The starting design is a 93-residue helical minibinder that lays its third helix across the strands of its target, ribosomal silencing factor RsfS from Wohlfahrtiimonas. Every structure and binding outcome here is computed rather than measured.

Target: MSEAMKNIVETTLDDMKGVDIKVFDVSEIVKYTDWAVIVTGTSSTHLKAMANKLEINMKEQGHTVIGIEGVESGNWVLQDYGDIVVHIMTKDAREFYQLEKLFI

Starting design: SLIFKIMKILEIKEPSIEDLKRAKKLLIELEKEIKENKEFQKPTRLYIILMIASILEARAKNAGVGEIDPEFEKEVKKVKKFLKELLEEKKNQ

Folding the sequences together gives this model.
């Protein structure tokens, strides 16, 4: 269920010291998914560490990632779990792209 | 890739109107590739392209591109509509 996924995502990113975690209900904006989560990492290494830990924790709870984009960028990693899509970004990338404006 | 080329333009702090028109041209080329090749229609990739197109639209509005290229917004909205509909179809399969 998407609420259970949301809770796993929020807890994992918080435990990994993700900064400024925000969750958006996007079900009426982008029909592809229900939830968009945005979190800030302090470095490309931190982004990758959060992404890796999230994938492990979600898989342990039966939620296998269905798509990953942006790992090579170093500033924006996207993990798609179907009902929830997670955006892991550096502070600079988050400010440049302003994805949050698309979700409200 | 075309996605990276568009992203590099969007990361320009103060893009010129010509920069944004180049990004639109690349987005239209990317739409053509998607229409011609089903292997380019992975849902997660369509989702990030939709996000990039939405960011381009917002940046172009803020820069006043419509005063010089009045069809800009219409063309980007058509690409976004195509991506939204295709993405919804993939979710329902």
């Amino acid at each position: 269920m998407s609420e259970a996924m949301k809770n796993i995502v929020e807890t994992t990113l918080d435990d990994m010291k993700g900064v400024d975690i925000k969750v958006f209900d996007v079900s009426e904006i982008v029909k592809y998914t229900d939830w968009a989560v945005i979190v800030t990492g302090t470095s490309s290494t931190h982004l990758k560490a959060m992404a890796n830990k999230l994938e492990i924790n979600m898989k342990e709870q039966g939620h296998t990632v269905i798509g990953i984009e942006g790992v090579e960028s170093g500033n924006w990693v996207l993990q798609d779990y179907g009902d929830i899509v997670v955006h892991i970004m550096t502070k600079d990338a988050r400010e440049f792209y302003q994805l949050e404006k698309l979700f409200i | 890739s075309l996605i990276f080329k568009i992203m590099k333009i969007l990361e320009i702090k103060e893009p010129s109107i010509e920069d944004l028109k180049r990004a639109k041209k690349l987005l239209i080329e990317l739409e053509k590739e998607i229409k011609e090749n089903k292997e380019f229609q992975k849902p997660t990739r369509l989702y990030i392209i939709l996000m990039i197109a939405s960011i381009l639209e917002a940046r172009a509005k803020n820069a006043g591109v419509g005063e010089i290229d009045p069809e800009f917004e219409k063309e980007v909205k058509k690409v976004k509509k195509f991506l939204k509909e295709l993405l919804e179809e993939k979710k329902n399969q």

On binder helix 3, Thr44 and Arg45 meet target Asp80 and Glu69, while Tyr47, Ile48, Met51 and Ile55 cover a largely hydrophobic surface that includes target Trp76, Leu78 and Phe103. Helix 1 rests against target Tyr97, and helix 4 against target Tyr32.

Each trial changes the binder and is compared with the template, the best design so far.

## Trial 1

Q: Tighter or looser binding after Glu11Phe + Leu87Tyr?

A: Looser, the prediction says. Glu11 hydrogen-bonds to target Tyr97, and Leu87 touches target Tyr32. Both become bulky aromatics, but the variant cannot be placed reliably, so neither can be singled out.

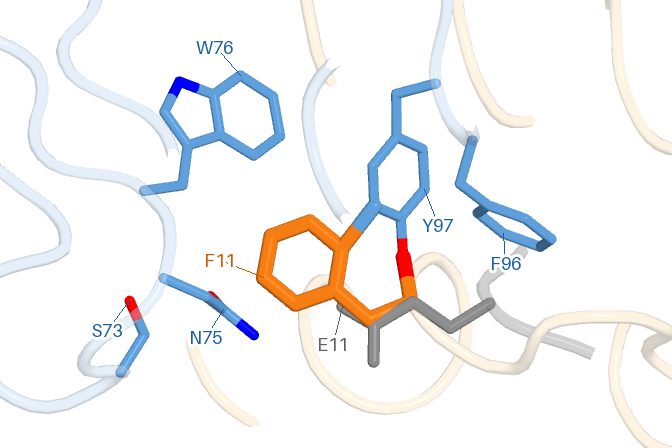
Glu11Phe near target Phe96 and Tyr97, with the old side chain gray, the new one orange and target residues blue. In every panel, a dashed line is a polar contact in that particular model; the text counts only contacts that most of the models share.

## Trial 2

Q: Does Thr44His + Ser54Val make the association less stable?

A: Yes, predicted stability falls. Thr44 hydrogen-bonds to target Asp80, and Ser54 lies against target Leu102. Larger side chains may crowd these sites, though their new contacts are uncertain.

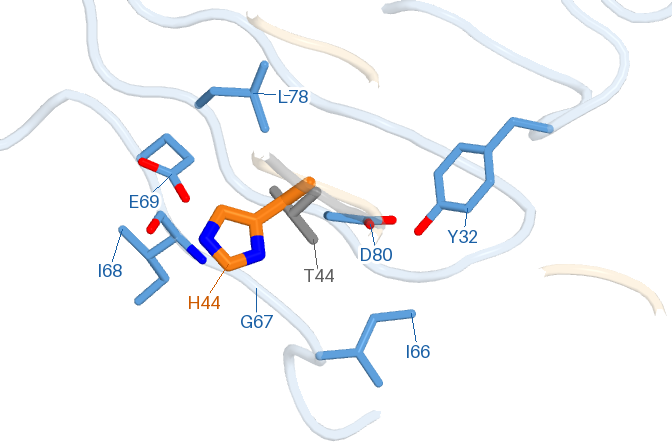
Thr44His overlaid on the template's pose, near target Gly67, Glu69 and Asp80.

## Trial 3

Q: Is the Arg45Asn variant a stronger or a weaker candidate?

A: Weaker, as modelled, with no dependable pose. Arg45 forms a salt bridge with target Glu69, which a short, neutral asparagine cannot reproduce.

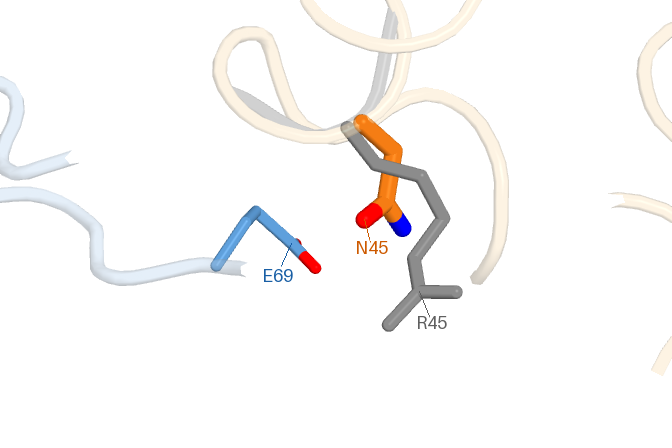
Arg45Asn overlaid on the template's pose, beside target Glu69.

## Trial 4

Q: Should I worry that Lys91Ser might harm binding?

A: No, it is predicted to enhance it. Lys91 on helix 4 leans on target Tyr32, whereas serine only grazes the ring, so the contacts do not explain the gain. This variant becomes the template.

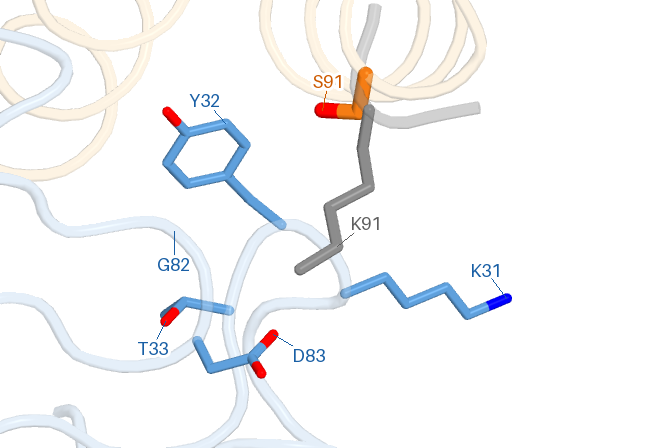
Lys91Ser near target Lys31 and Tyr32.

## Trial 5

Q: Does Met7Arg leave binding unchanged?

A: No, computed binding goes down. Met7 on helix 1 nestles against target Trp76 and Tyr97, while arginine instead hydrogen-bonds to target Ser73 and Asn75. Binder Leu10, Pro43 and Tyr47 also lose contacts. The polar bonds seem a poor trade for packing against aromatic rings.

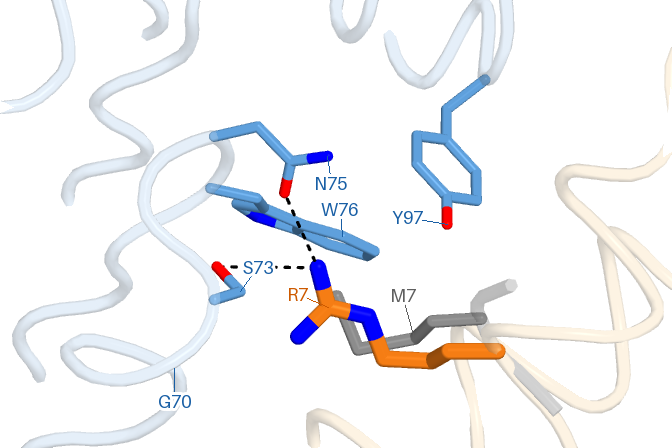
Met7Arg among target Ser73, Asn75, Trp76 and Tyr97.

## Trial 6

Q: Does Pro43Met tighten or loosen binding?

A: It loosens predicted binding greatly. Pro43 sits against target Tyr32, and its compact, rigid ring may also shape the start of helix 3. With methionine, no convincing complex emerges.

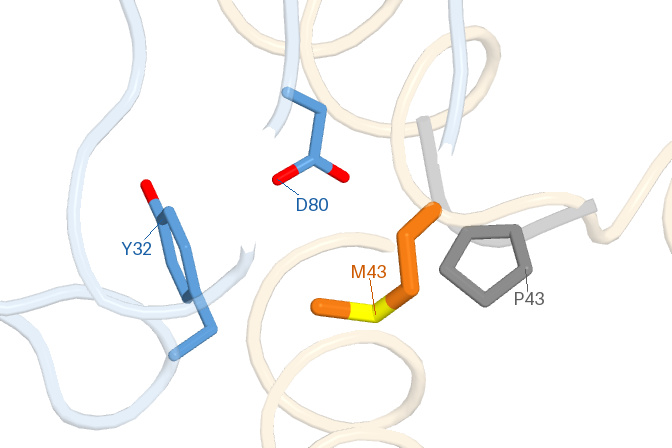
Pro43Met near target Tyr32 and Asp80.

## Trial 7

Q: Does Tyr47Val destabilize the association?

A: Yes, the modelled association is far less stable. Tyr47 spans target Val30, Tyr32, Leu78 and Val85 and hydrogen-bonds to target His87. Valine is probably too short to fill this space, although its placement is unresolved.

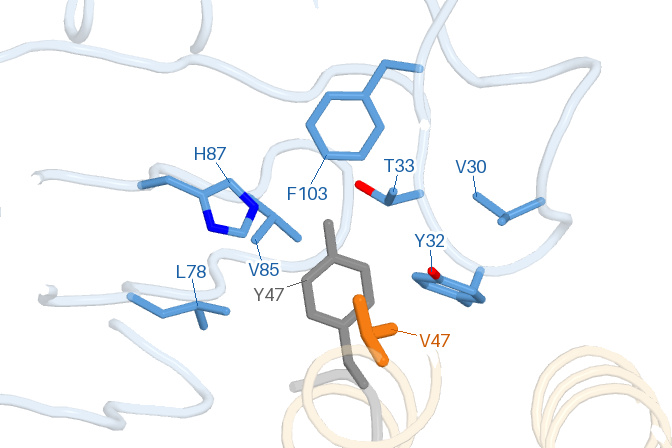
Tyr47Val among target Val30, Tyr32, Leu78, Val85 and His87.

## Trial 8

Q: Would Phe4Leu + Arg45Lys make a stronger or a weaker candidate?

A: Weaker, by prediction. Leucine gives up the contact Phe4 makes with target Glu72, while lysine keeps the salt bridge to target Glu69. Either change could be responsible.

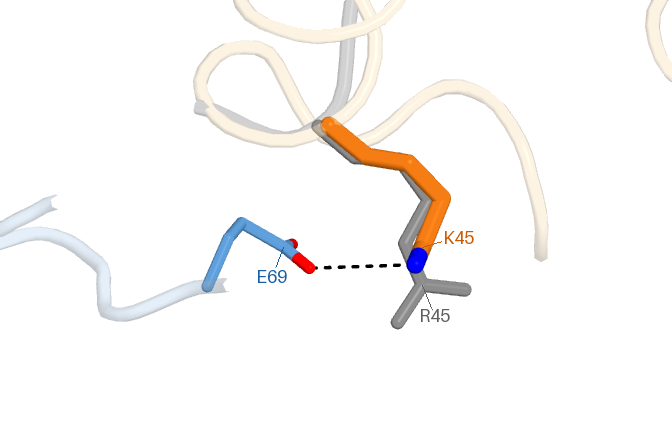
Arg45Lys beside target Glu69.

## Trial 9

Q: Is Lys8Gly + Glu88Thr a cause for concern?

A: Yes, binding is predicted to worsen, and the pose becomes uncertain. Lys8 and Glu88 only brush target Ser73 and Lys31, respectively, so contacts explain little. Flexible glycine and branched threonine may unsettle their helices.

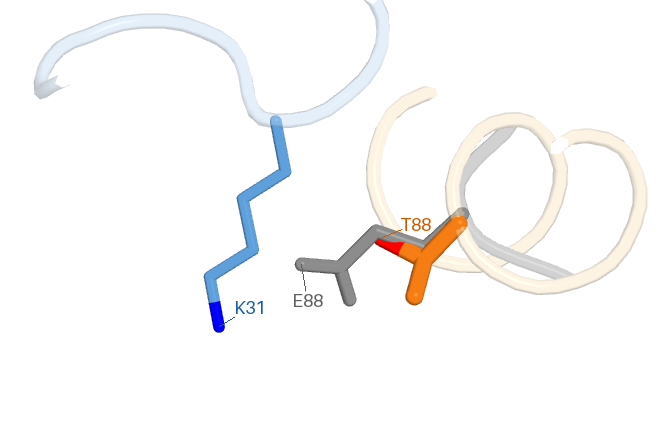
Glu88Thr beside target Lys31.

## Trial 10

Q: Is binding the same after Met7Ile + Tyr47Lys?

A: No, modelled binding drops. Position 7 leaves target Trp76 and Tyr97 for target Val71. Lys47 still touches target Tyr32 and forms a salt bridge with target Asp80, but abandons target Val30, Leu78, Val85 and His87. The new ion pair apparently cannot repay the packing lost at both positions.

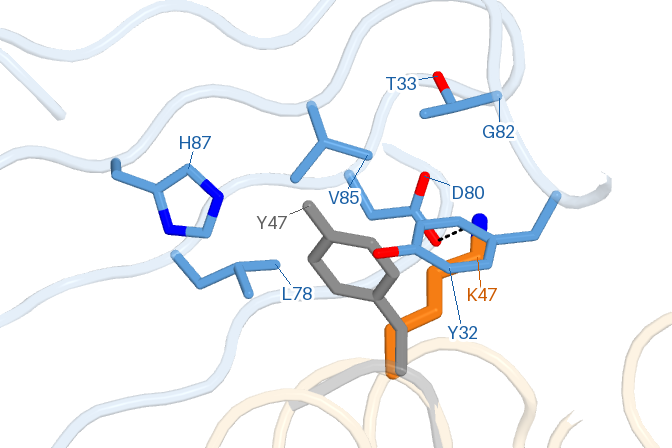
Tyr47Lys among target Tyr32, Leu78, Asp80 and Val85.

## Trial 11

Q: Tighter or looser with Phe4Leu + Leu87Glu?

A: Much looser, as computed, and without a trustworthy pose. In the template, Phe4 touches target Glu72 and Leu87 touches target Tyr32. A carboxylate may be a poor partner for that ring, but its effect is not isolated.

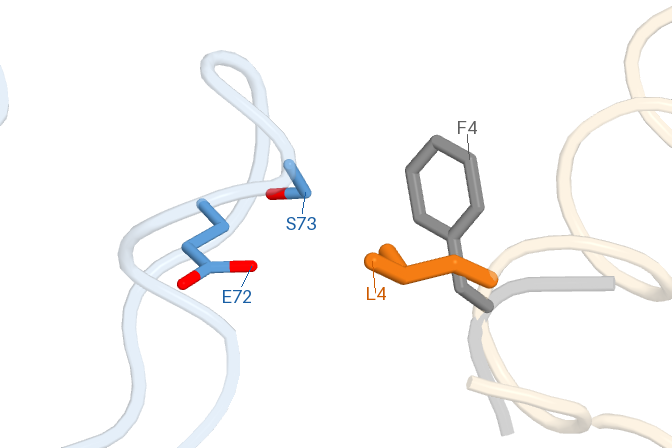
Phe4Leu near target Glu72 and Ser73.

## Trial 12

Q: Does Ile52Thr + Ile55Trp make the complex less stable?

A: Yes, predicted stability falls sharply. Ile52 skims target Trp76, while Ile55 fits among target Trp76, Tyr97 and Leu99. Tryptophan may overfill that site, and threonine may weaken the helix; no reliable structure separates these possibilities.

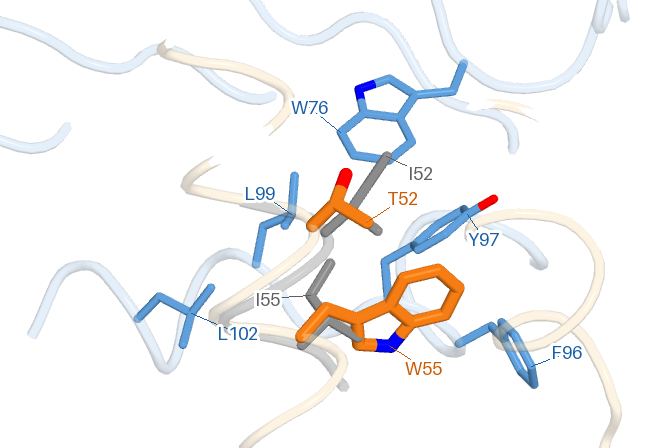
Ile52Thr + Ile55Trp near target Trp76, Tyr97 and Leu99.

## Trial 13

Q: Is Arg45Lys + Ile55Leu a stronger or a weaker candidate?

A: Weaker, the prediction suggests. Lysine preserves the bridge to target Glu69, and leucine keeps isoleucine's partners while adding target Leu102. These contacts do not account for the decline.

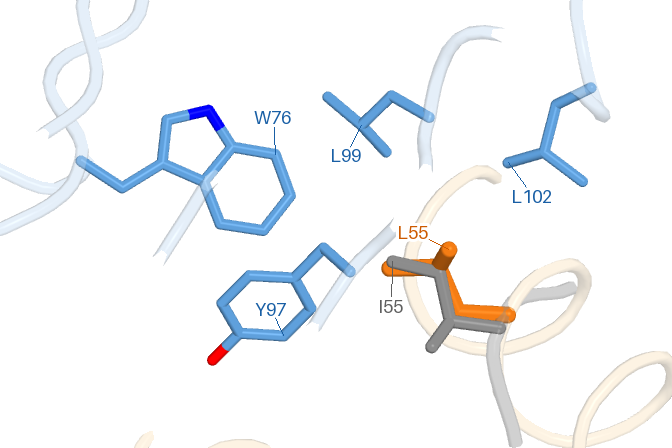
Ile55Leu among target Trp76, Tyr97, Leu99 and Leu102.

## Trial 14

Q: Should I worry about binding with Phe4Glu + Asn62Glu?

A: No, it is predicted to improve greatly. Asn62 has no steady partner, whereas Glu62 just reaches target Gln98 and Lys101. Glu4 keeps the contact with target Glu72 despite their like charges, and binder Leu10 loses target Tyr97. Attraction to the lysine may help, but neither change is tested alone. Both join the template.

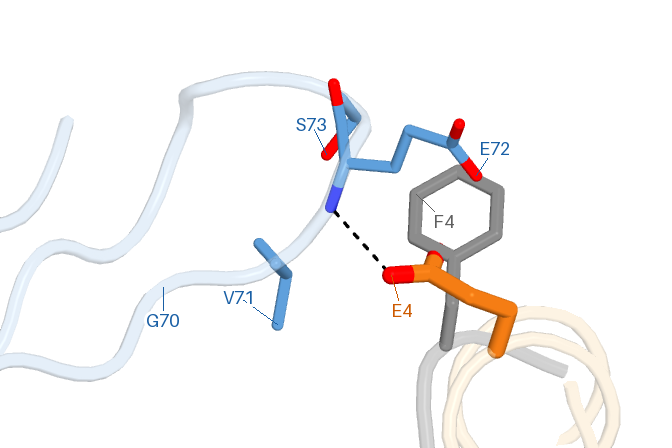
Phe4Glu near target Val71, Glu72 and Ser73.

## Trial 15

Q: Does Ile48Phe leave binding unchanged?

A: No, computed binding goes up. In this template, Ile48 touches target Glu69 and Trp76. Phenylalanine keeps both and adds target Gly70 and Leu78, probably covering the strands more fully, while helix 1 contacts rearrange. The change is carried forward.

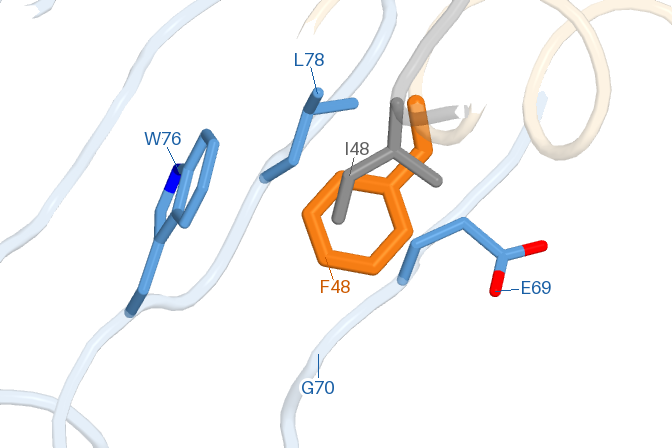
Ile48Phe among target Glu69, Gly70, Trp76 and Leu78.

## Trial 16

Q: Tighter or looser binding after Arg59Pro?

A: Looser, as modelled. Arg59 hydrogen-bonds to the backbone of target Phe96. Proline makes no lasting contact and may also distort helix 3.

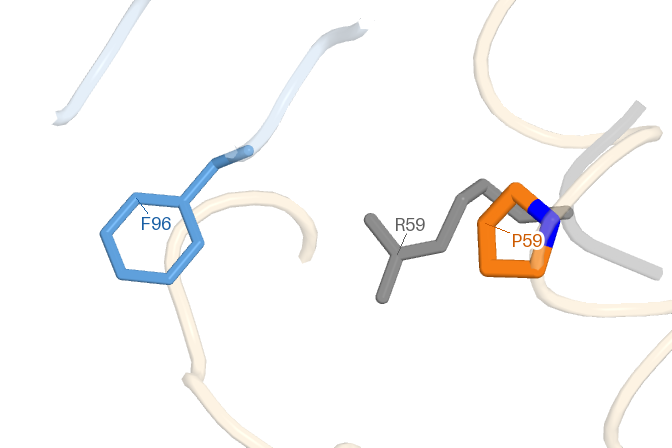
Arg59Pro beside target Phe96.

## Trial 17

Q: Does Phe48Tyr make the association less stable?

A: No, predicted stability is about the same. Tyrosine loses target Gly70 but still covers target Glu69, Trp76 and Leu78, suggesting that either ring serves. The template keeps phenylalanine.

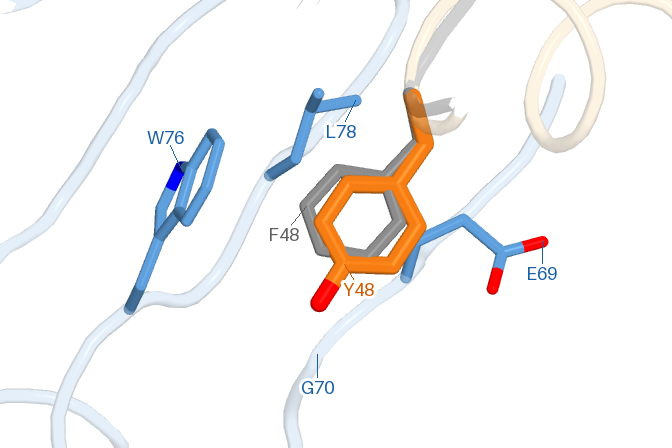
Phe48Tyr among target Glu69, Gly70, Trp76 and Leu78.

## Trial 18

Q: Would Glu11Thr give a stronger or a weaker candidate?

A: Neither; it is predicted to be equivalent. Glu11 hydrogen-bonds to target Asn75 and Tyr97, while threonine simply rests against the latter, so those bonds appear dispensable. Glutamate stays in the template.

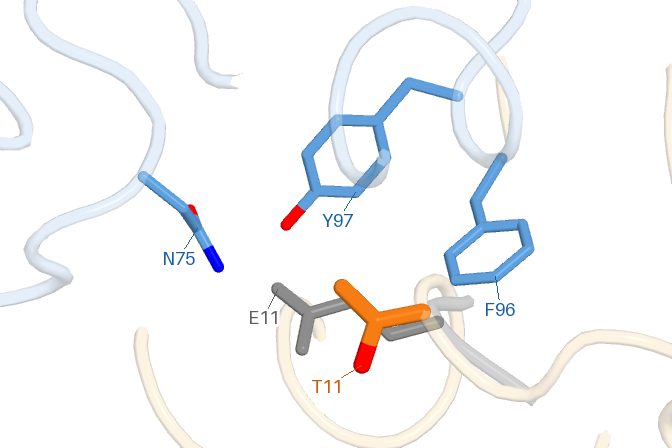
Glu11Thr near target Asn75, Phe96 and Tyr97.

## Trial 19

Q: Should I worry that Tyr47Phe might spoil binding?

A: No, it seems to leave predicted binding alone. Both rings contact target Val30, Tyr32, Leu78 and Val85. Tyr47 already lacks its hydrogen bond to target His87 in this template, so the hydroxyl probably adds little. Tyrosine is retained.

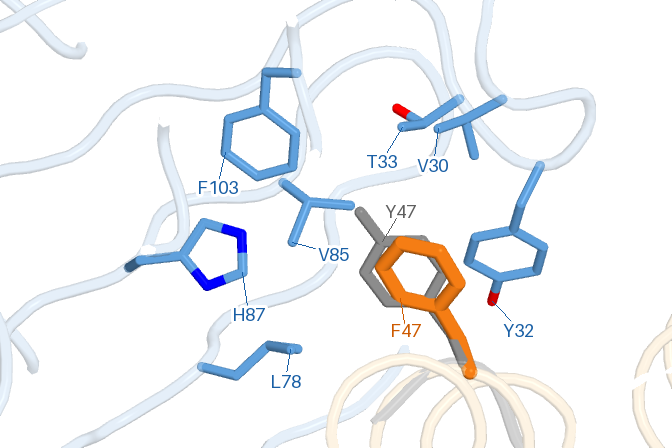
Tyr47Phe among target Val30, Tyr32, Leu78, Val85 and His87.

## The resulting design

The best of the series carries Phe4Glu + Ile48Phe + Asn62Glu + Lys91Ser. Its predicted binding is far better than the starting design's, and its confidently modelled interface includes a salt bridge from binder Glu62 to target Lys101.

Final design: SLIEKIMKILEIKEPSIEDLKRAKKLLIELEKEIKENKEFQKPTRLYFILMIASILEARAKEAGVGEIDPEFEKEVKKVKKFLKELLEEKSNQ

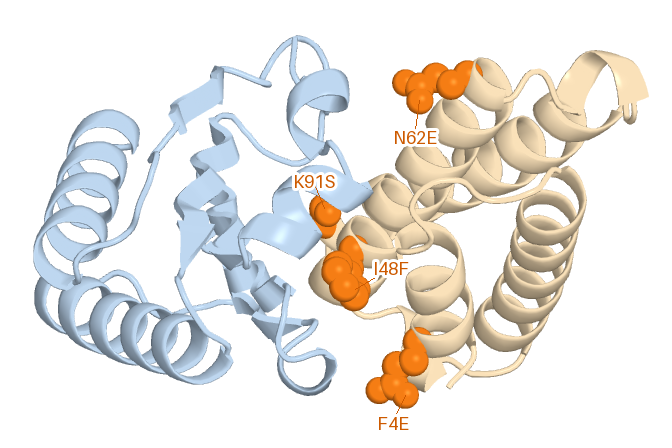
The whole final complex, with the target pale blue, the binder pale orange and side chains that differ from the start as orange spheres.

## What this target wants

The predictions favor an interface carried by binder helix 3, with aromatic rings over the target's strands. Tyrosine or phenylalanine suits both position 47, near target Leu78 and Val85, and position 48, near target Trp76. Single changes also support keeping binder Pro43 against target Tyr32, Arg45 against target Glu69, Arg59 by the backbone of target Phe96, and Met7 beside target Tyr97. At binder position 91, serine is preferred to lysine.

Paired changes give less certain support to binder Thr44 as a small partner for target Asp80, to hydrophobic Ile55 and Leu87, and to Glu4 together with Glu62.

In the binder, the predictions disfavor shrinking the ring at 47 to valine, replacing Pro43 with methionine, swapping Arg45 for neutral asparagine, and putting proline at 59. They also caution against trading hydrophobic packing at 7 or 47 for a new hydrogen bond or salt bridge.